Changes to an antibody Fv against the DVL-1 DIX domain

The target was the DIX domain of human dishevelled homolog DVL-1: MAETKIIYHMDEEETPYLVKLPVAPERVTLADFKNVLSNRPVHAYKFFFKSMDQDFGVVKEEIFDDNAKLPCFNGRVVSWLVLAE

The starting Fv, with heavy (HC) and light (LC) chains each numbered sequentially: VH: QVQLVESGGGVVRPGRSLRLSCAASGFTFSNYDMNWVRQAPGKGLEWVAYISKDGSSKYYRDSVKGRFTISRDDSKNTLYLQMNSLRTEDTAVYYCARLVKGRANLIPEIPPQSVWGLGTTVTVSS VL: DIVMTQSPLSLSVTPGEPASISCRSSQSLLDSDGSTYLDWYLQKPGHSPQLLIYLVSRRASGVPDRFSGSGSGTEYTLKISRVEAEDVGVYYCMQQLQFPYTFGQGTKLEIK

Co-folded model of the target and the binder:
Amino acid sequence: MAETKIIYHMDEEETPYLVKLPVAPERVTLADFKNVLSNRPVHAYKFFFKSMDQDFGVVKEEIFDDNAKLPCFNGRVVSWLVLAE
Amino acid sequence: QVQLVESGGGVVRPGRSLRLSCAASGFTFSNYDMNWVRQAPGKGLEWVAYISKDGSSKYYRDSVKGRFTISRDDSKNTLYLQMNSLRTEDTAVYYCARLVKGRANLIPEIPPQSVWGLGTTVTVSS
Amino acid sequence: DIVMTQSPLSLSVTPGEPASISCRSSQSLLDSDGSTYLDWYLQKPGHSPQLLIYLVSRRASGVPDRFSGSGSGTEYTLKISRVEAEDVGVYYCMQQLQFPYTFGQGTKLEIK
């Protein structure tokens, strides 16, 4: 069955977290990711993702559209959750 | 080593033409928008012209519109500025520049830097 | 055209002391994409300009952390926490929100 692994970092915490979603990597959205974070106040965070930009190379890309597909590397999504002020 | 080298400056009388060249090396020239920026003797920086990476968009400061034409030849890694109908107020050092235009939602892992040539001097005098 | 106004136009600083340079724009530099297109440049004597800060507060590659930028709307500040001899030159703010791109008049920083 199709599966996406998401590795995410919370603010300044040293150790990242891992979640697995039953969604193919090419279809996984921000909404899918938020749905598995039920124990966190997701509305308080900005969501950044490891991405490749044609101009800047490897970047952290902020995604705020719940329907946006998440950038993926080798079946894995790498994210940083940063408290919005 | 990322580098921009301008050439083609000189001393000319008003009404004449000059063509500036800027040779790029050490980076993929075709991936970048390019600019010309000038500085009159003892004065501040003044943006002159812009060309998009695919060459489809060009913009100029009002005082040079209709007289100056920016162009690029990606096969030669070269940026050009054709300067016609030169005026004394065009006297300046002309810099070729690759500027940084970031976006708030993109944080590069490696911080970017602008690239400037050493400039070429254009003197317009009678 | 967006007018960029710097103050002071000249600044004399004792080494090791802080310095602050202000830039005011004739309109907000905030774009609809959420980016604020305000940059700072340093032109050292006899050299080409060098980018210090882009997007208000992001340091360019090779720029020491004693340089910091802040501001929003129409008012922006460049700070140098401890001025060093190598910081001498002319500082420019610049906007890239819209064409024509425009610079401030420059602020000359000198060592006392």

All structures and binding outcomes here were computed predictions, untested by experiment.

The first step was HC Lys101Arg + Gly102Leu, in CDR-H3, where both old residues only grazed target Phe56. The variant's predicted hold on the target was about unchanged, so the starting design remained the parent. Leu102 rested against Phe56, and hydrogen bonds appeared from HC Asn31, Tyr32 and Asn105 to the target, yet these extra contacts brought no clear benefit.

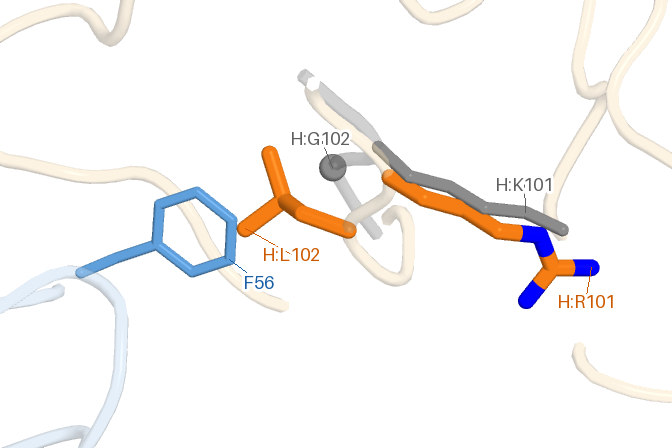
HC Lys101Arg + Gly102Leu beside target Phe56, with old side chains gray, new ones orange and target residues blue. The close-ups each come from a single predicted structure, whose polar contacts are dashed; the discussion ignores those that don't recur across predictions.

HC Asn105His changed a CDR-H3 residue whose backbone hydrogen-bonded to that of target Glu62. With this change, binding was expected to strengthen, and the variant became the parent. Histidine kept the bond and reached target Phe64, so contact between their rings probably supplied the gain.

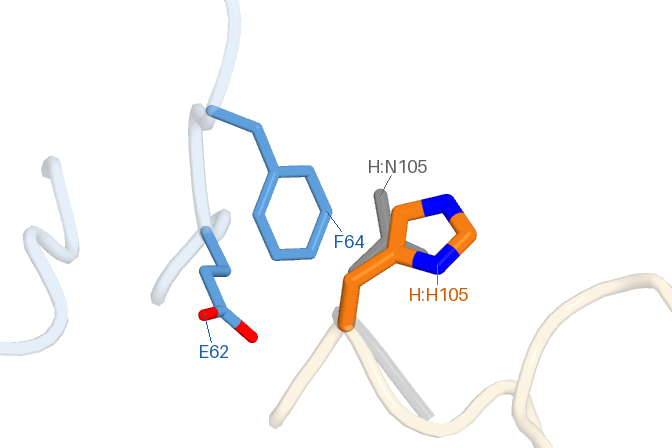
HC Asn105His with target Glu62 and Phe64.

Next came HC Asp33Asn + Gly102Met + Glu109Trp. Asp33, in CDR-H1, had no lasting target contact, Gly102 grazed target Phe56, and Glu109, in CDR-H3, lay against target Val58 and bonded to its backbone. Of the two designs, the better predicted binder was the parent. Met102 met Phe56 and Trp109 spread over target Lys50, Val58, Val59, Lys60 and Trp80, but HC Pro108 left Phe56. The contacts did not clearly explain the decline.

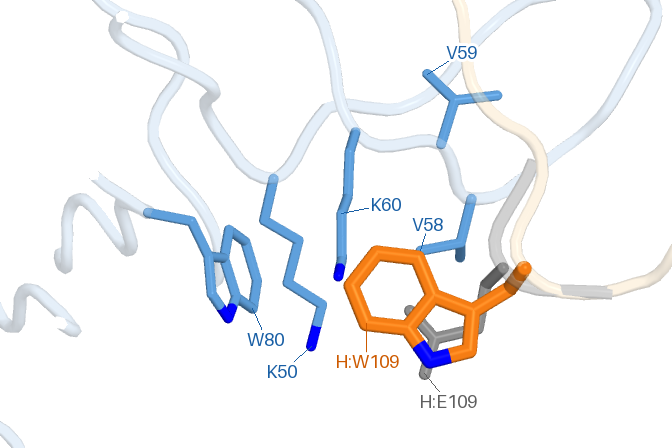
HC Glu109Trp with target Lys50, Val58, Val59, Lys60 and Trp80.

HC Gly102Met + Arg103Pro + Glu109Trp repeated two of those changes and replaced Arg103, which had no steady partner on the target. The model suggested slightly enhanced binding, and all three were carried forward. Met102, Pro103 and HC Leu106 gathered on target Phe56 as HC Pro108 withdrew, while Trp109 covered target Lys50, Val58, Lys60 and Trp80. Proline may have stiffened the loop around Phe56, although this step also differed from the previous one in keeping HC Asp33.

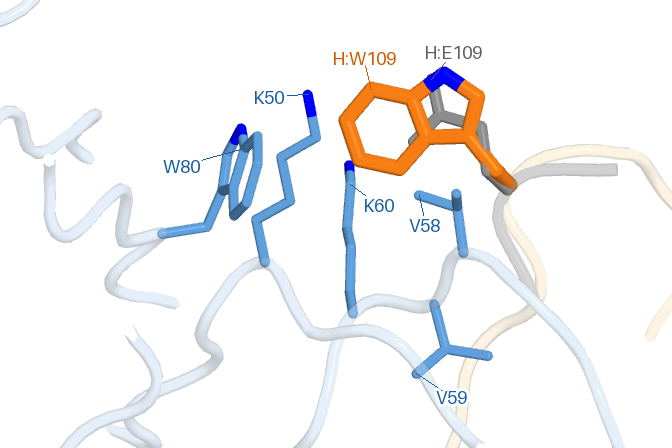
HC Glu109Trp among target Lys50, Val58, Val59, Lys60 and Trp80.

LC Leu97Ser altered a CDR-L3 residue with no stable target contact. The variant's modelled hold was essentially unchanged. Serine made no contact either, which likely explained the indifference.

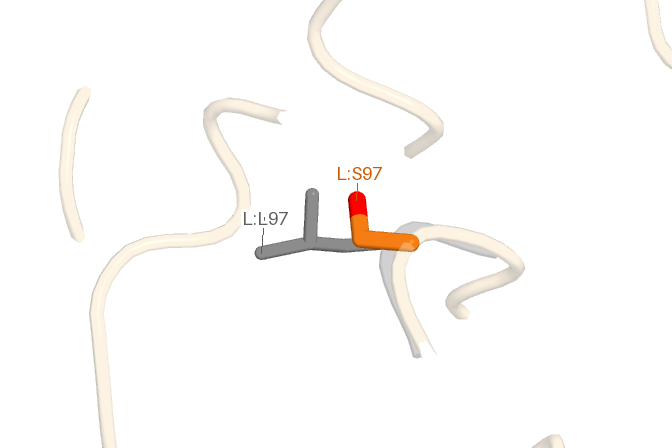
LC Leu97Ser, with no target residue near enough to draw.

HC Met102Phe + Leu106Asp + Trp109Asp replaced the methionine on target Phe56, the leucine against target Asp53, Phe56 and Glu61, and the tryptophan over target Val58 and its neighbors. With these changes, binding was expected to weaken greatly. The model could not place the binder reliably, so no new contacts could be read. Plausibly, the aspartates removed nonpolar surface, and Asp106 was repelled by the target's acidic residues.

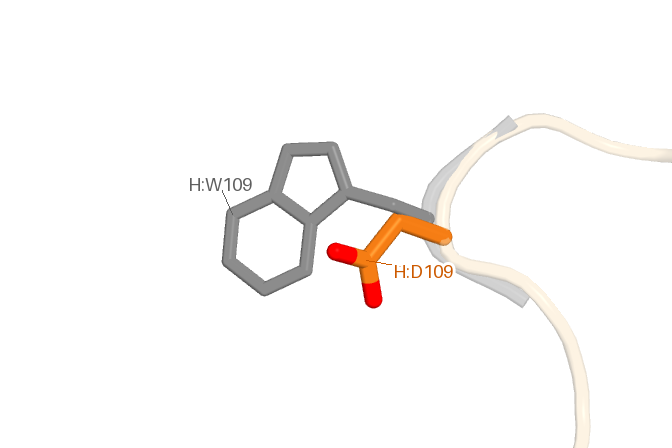
HC Trp109Asp, with the old binder laid onto the new pose and no target residue near enough to draw.

In HC Met102Val + His105Lys, the old methionine touched target Phe56, while the histidine by now held only its backbone bond to target Glu62. The better predicted binder, by a slight margin, was the variant, which became the parent. Both contacts survived. Compact valine may have fitted Phe56 more neatly, or lysine's charge may have suited target Glu61 and Glu62, but the effects were not separated.

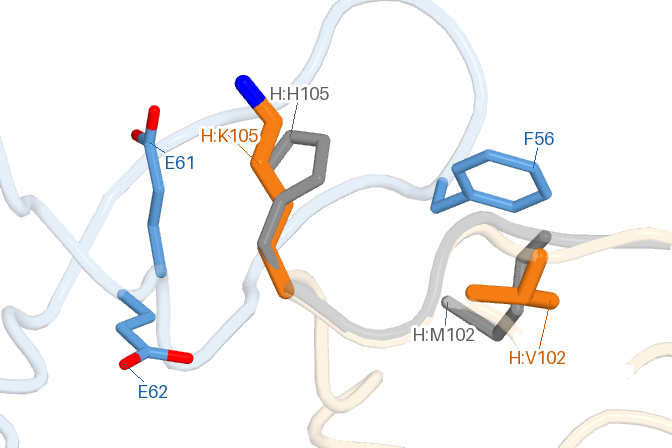
HC Met102Val + His105Lys with target Phe56, Glu61 and Glu62.

HC Lys101Tyr + Pro103Ile replaced a lysine that skimmed target Phe56 and a proline that sat against it. According to the model, this likely diminished binding sharply. Tyr101 remained peripheral, Ile103 made no steady contact, and HC Leu106 also lost Phe56. Since isoleucine is nonpolar too, this hinted that proline's constraint on the backbone mattered, though tyrosine could have shared the blame.

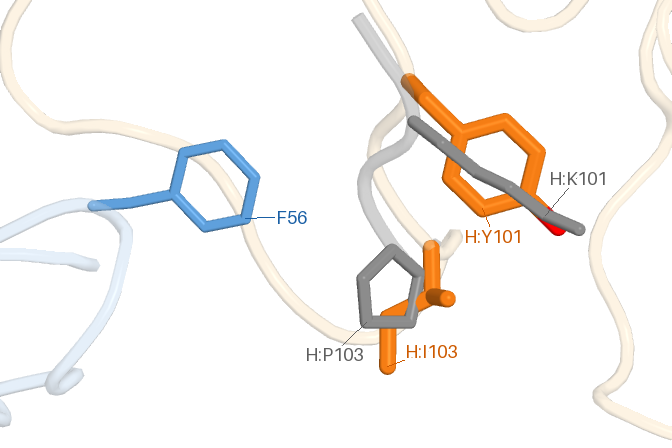
HC Lys101Tyr + Pro103Ile beside target Phe56.

The next step was HC Lys105Asn + HC Trp109Glu + LC Asp31Tyr. Lys105 bonded to the backbone of target Glu62, Trp109 covered target Val58, Lys60 and Trp80, and Asp31, in CDR-L1, had no regular contact. The variant's predicted hold was weaker. The backbone bonds persisted and Tyr31 stayed off the target, but Glu109 touched only Val58. Losing either the tryptophan's surface or the lysine's charge could have contributed.

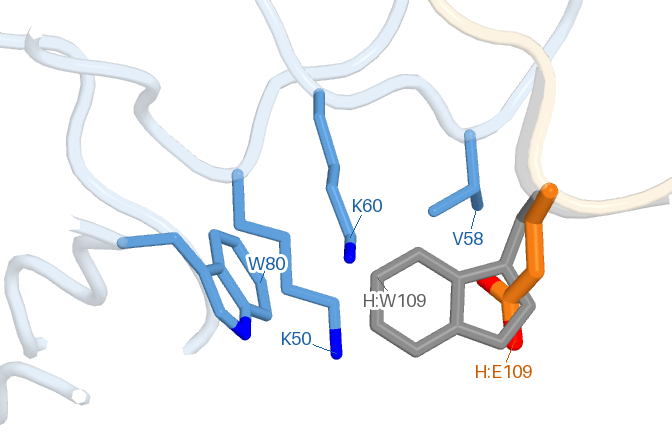
HC Trp109Glu with target Lys50, Val58, Lys60 and Trp80.

HC Trp109Glu was then made alone, removing the same ring from target Val58, Lys60 and Trp80. Binding was expected to persist about unchanged. Glutamate gave up Lys60 and Trp80 but kept both packing and backbone bonding with Val58. The ring's wider reach therefore seemed dispensable, and the preceding decline probably involved the other changes.

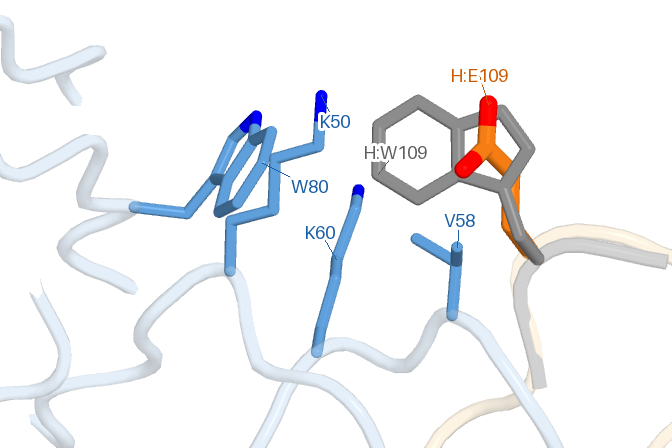
HC Trp109Glu beside target Lys50, Val58, Lys60 and Trp80.

HC Pro103Arg + Lys105Asn + Trp109Glu restored starting residues at positions contacting target Phe56, Glu62 and the Val58 region, respectively. Of the two designs, the parent was by far the better predicted binder. Arg103 found no steady partner, HC Leu106 left Phe56 as HC Pro108 returned to it, and the backbone bonds remained. As with isoleucine, replacing proline coincided with disruption around Phe56, again suggesting a role in shaping the loop.

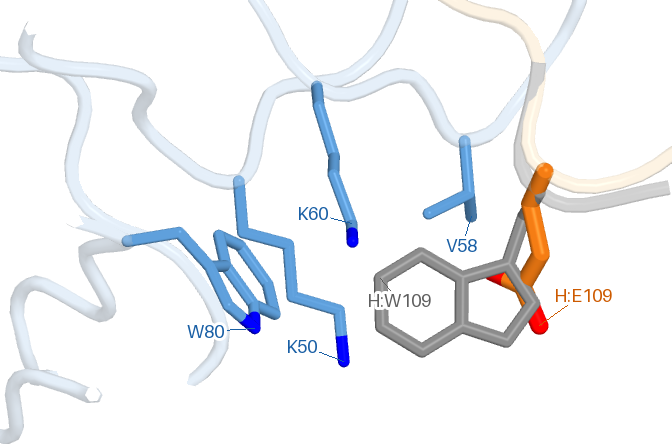
HC Trp109Glu near target Lys50, Val58, Lys60 and Trp80.

HC Val102Phe enlarged a side chain that lay against target Phe56. The model indicated that this likely diminished binding. Phenylalanine still met Phe56 and HC Ile107 gained packing with target Lys60, but HC Trp109 lost its backbone bond to target Val58. The rigid, bulky ring may have nudged the loop out of alignment with the target strand.

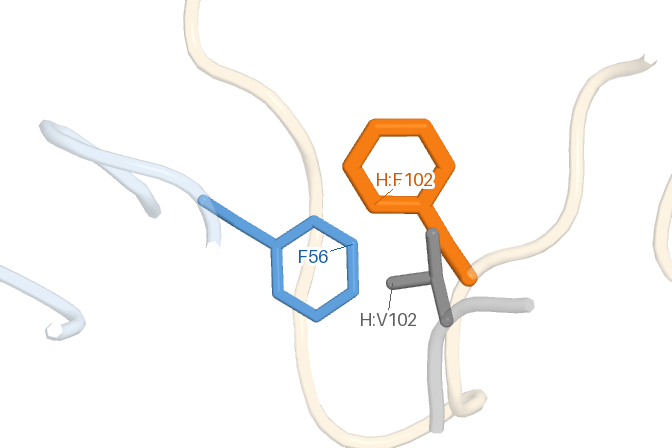
HC Val102Phe beside target Phe56.

HC Asp33Asn + Trp109Glu changed an aspartate without lasting contact and the tryptophan on target Val58, Lys60 and Trp80. The variant's computed hold was about the same as the parent's. Asn33 stayed unengaged and Glu109 kept Val58, so both changes appeared tolerable in this parent, though neither was retained.

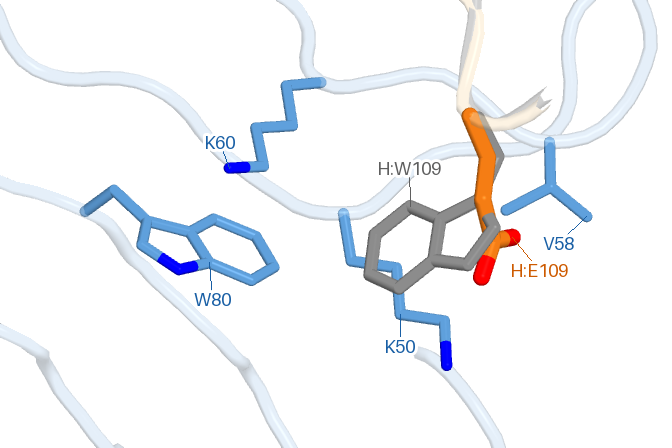
HC Trp109Glu alongside target Lys50, Val58, Lys60 and Trp80.

HC Val102Met + Ile107Tyr + Trp109Tyr altered the contacts with target Phe56 and Val58, along with an isoleucine that leaned on target Phe48 and bonded to the backbone of target Lys60. With these changes, binding was expected to weaken markedly. Met102 and Tyr107 kept their partners, but Tyr109 lacked the Val58 backbone bond and HC Pro103 left Phe56. Larger side chains at 102 and 107 may have displaced the loop, outweighing a new salt bridge from HC Lys105 to target Glu61.

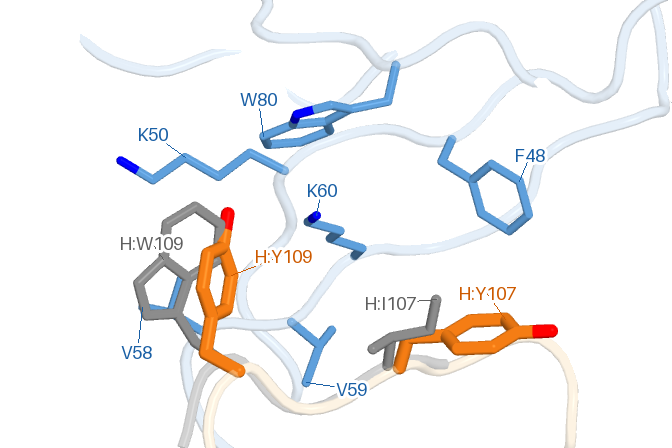
HC Ile107Tyr + Trp109Tyr with target Phe48, Lys50, Val58, Val59, Lys60 and Trp80.

HC Leu106Val + Ile107Asp + Pro108Leu changed consecutive residues. Leu106 touched target Asp53, Phe56 and Glu61, Ile107 held target Phe48 and Lys60, and Pro108 brushed target Val58 and Val59. The better predicted binder was the parent, by a wide margin. No trustworthy arrangement of the complex emerged. Placing a charge against Phe48 was a plausible cause, but it was not isolated.

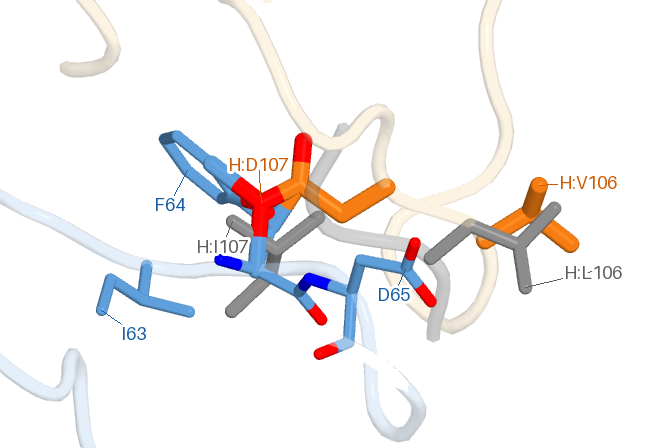
HC Leu106Val + Ile107Asp, with the old binder laid onto the new pose, near target Ile63, Phe64 and Asp65.

HC Val102Tyr + Leu106Asn replaced residues flanking target Phe56, the leucine also touching target Asp53 and Glu61. By the model's account, this likely diminished binding greatly. Tyr102 stayed on Phe56 and HC Lys105 formed a salt bridge with Glu61, but Asn106 traded all of leucine's partners for target Val59. Aromatic bulk at 102 and lost nonpolar surface at 106 may both have hurt.

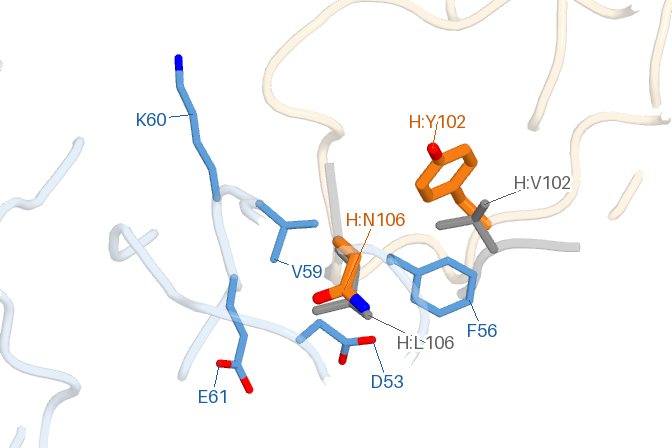
HC Val102Tyr + Leu106Asn with target Asp53, Phe56, Val59, Lys60 and Glu61.

The best design overall carried HC Gly102Val + Arg103Pro + Asn105Lys + Glu109Trp. It was predicted to bind far better than the start, with a confidently modelled interface.

Its sequence was: VH: QVQLVESGGGVVRPGRSLRLSCAASGFTFSNYDMNWVRQAPGKGLEWVAYISKDGSSKYYRDSVKGRFTISRDDSKNTLYLQMNSLRTEDTAVYYCARLVKVPAKLIPWIPPQSVWGLGTTVTVSS VL: DIVMTQSPLSLSVTPGEPASISCRSSQSLLDSDGSTYLDWYLQKPGHSPQLLIYLVSRRASGVPDRFSGSGSGTEYTLKISRVEAEDVGVYYCMQQLQFPYTFGQGTKLEIK

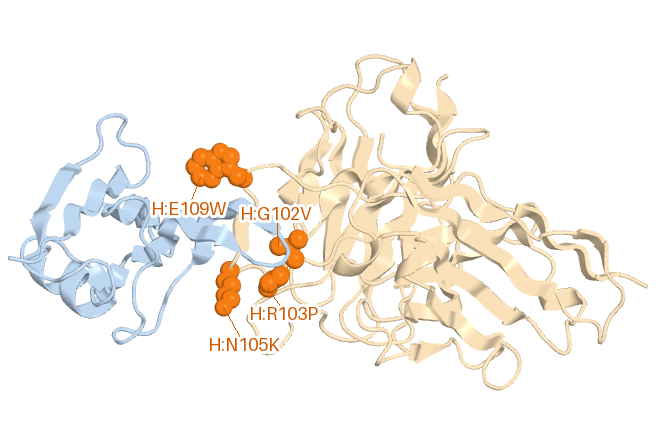
The final complex, with the target pale blue, the binder pale orange and side chains differing from the start as orange spheres.

The predictions favored a CDR-H3 running along the target strand, with the backbones of HC 105, 107 and 109 bonded to target Glu62, Lys60 and Val58. Around target Phe56 they favored a nonpolar cluster of compact valine at HC 102, proline at HC 103 and leucine at HC 106. HC Ile107 covered target Phe48, and HC Lys53, never varied, formed a salt bridge with target Asp55. At HC 105, histidine did better than asparagine and lysine also appeared suitable, while HC 109 accepted tryptophan or glutamate with its backbone bond intact. The predictions disfavored aromatic rings at HC 102 and, on the evidence of combined changes only, loss of HC Pro103, polar or acidic residues at HC 106, and aspartate or tyrosine at HC 107.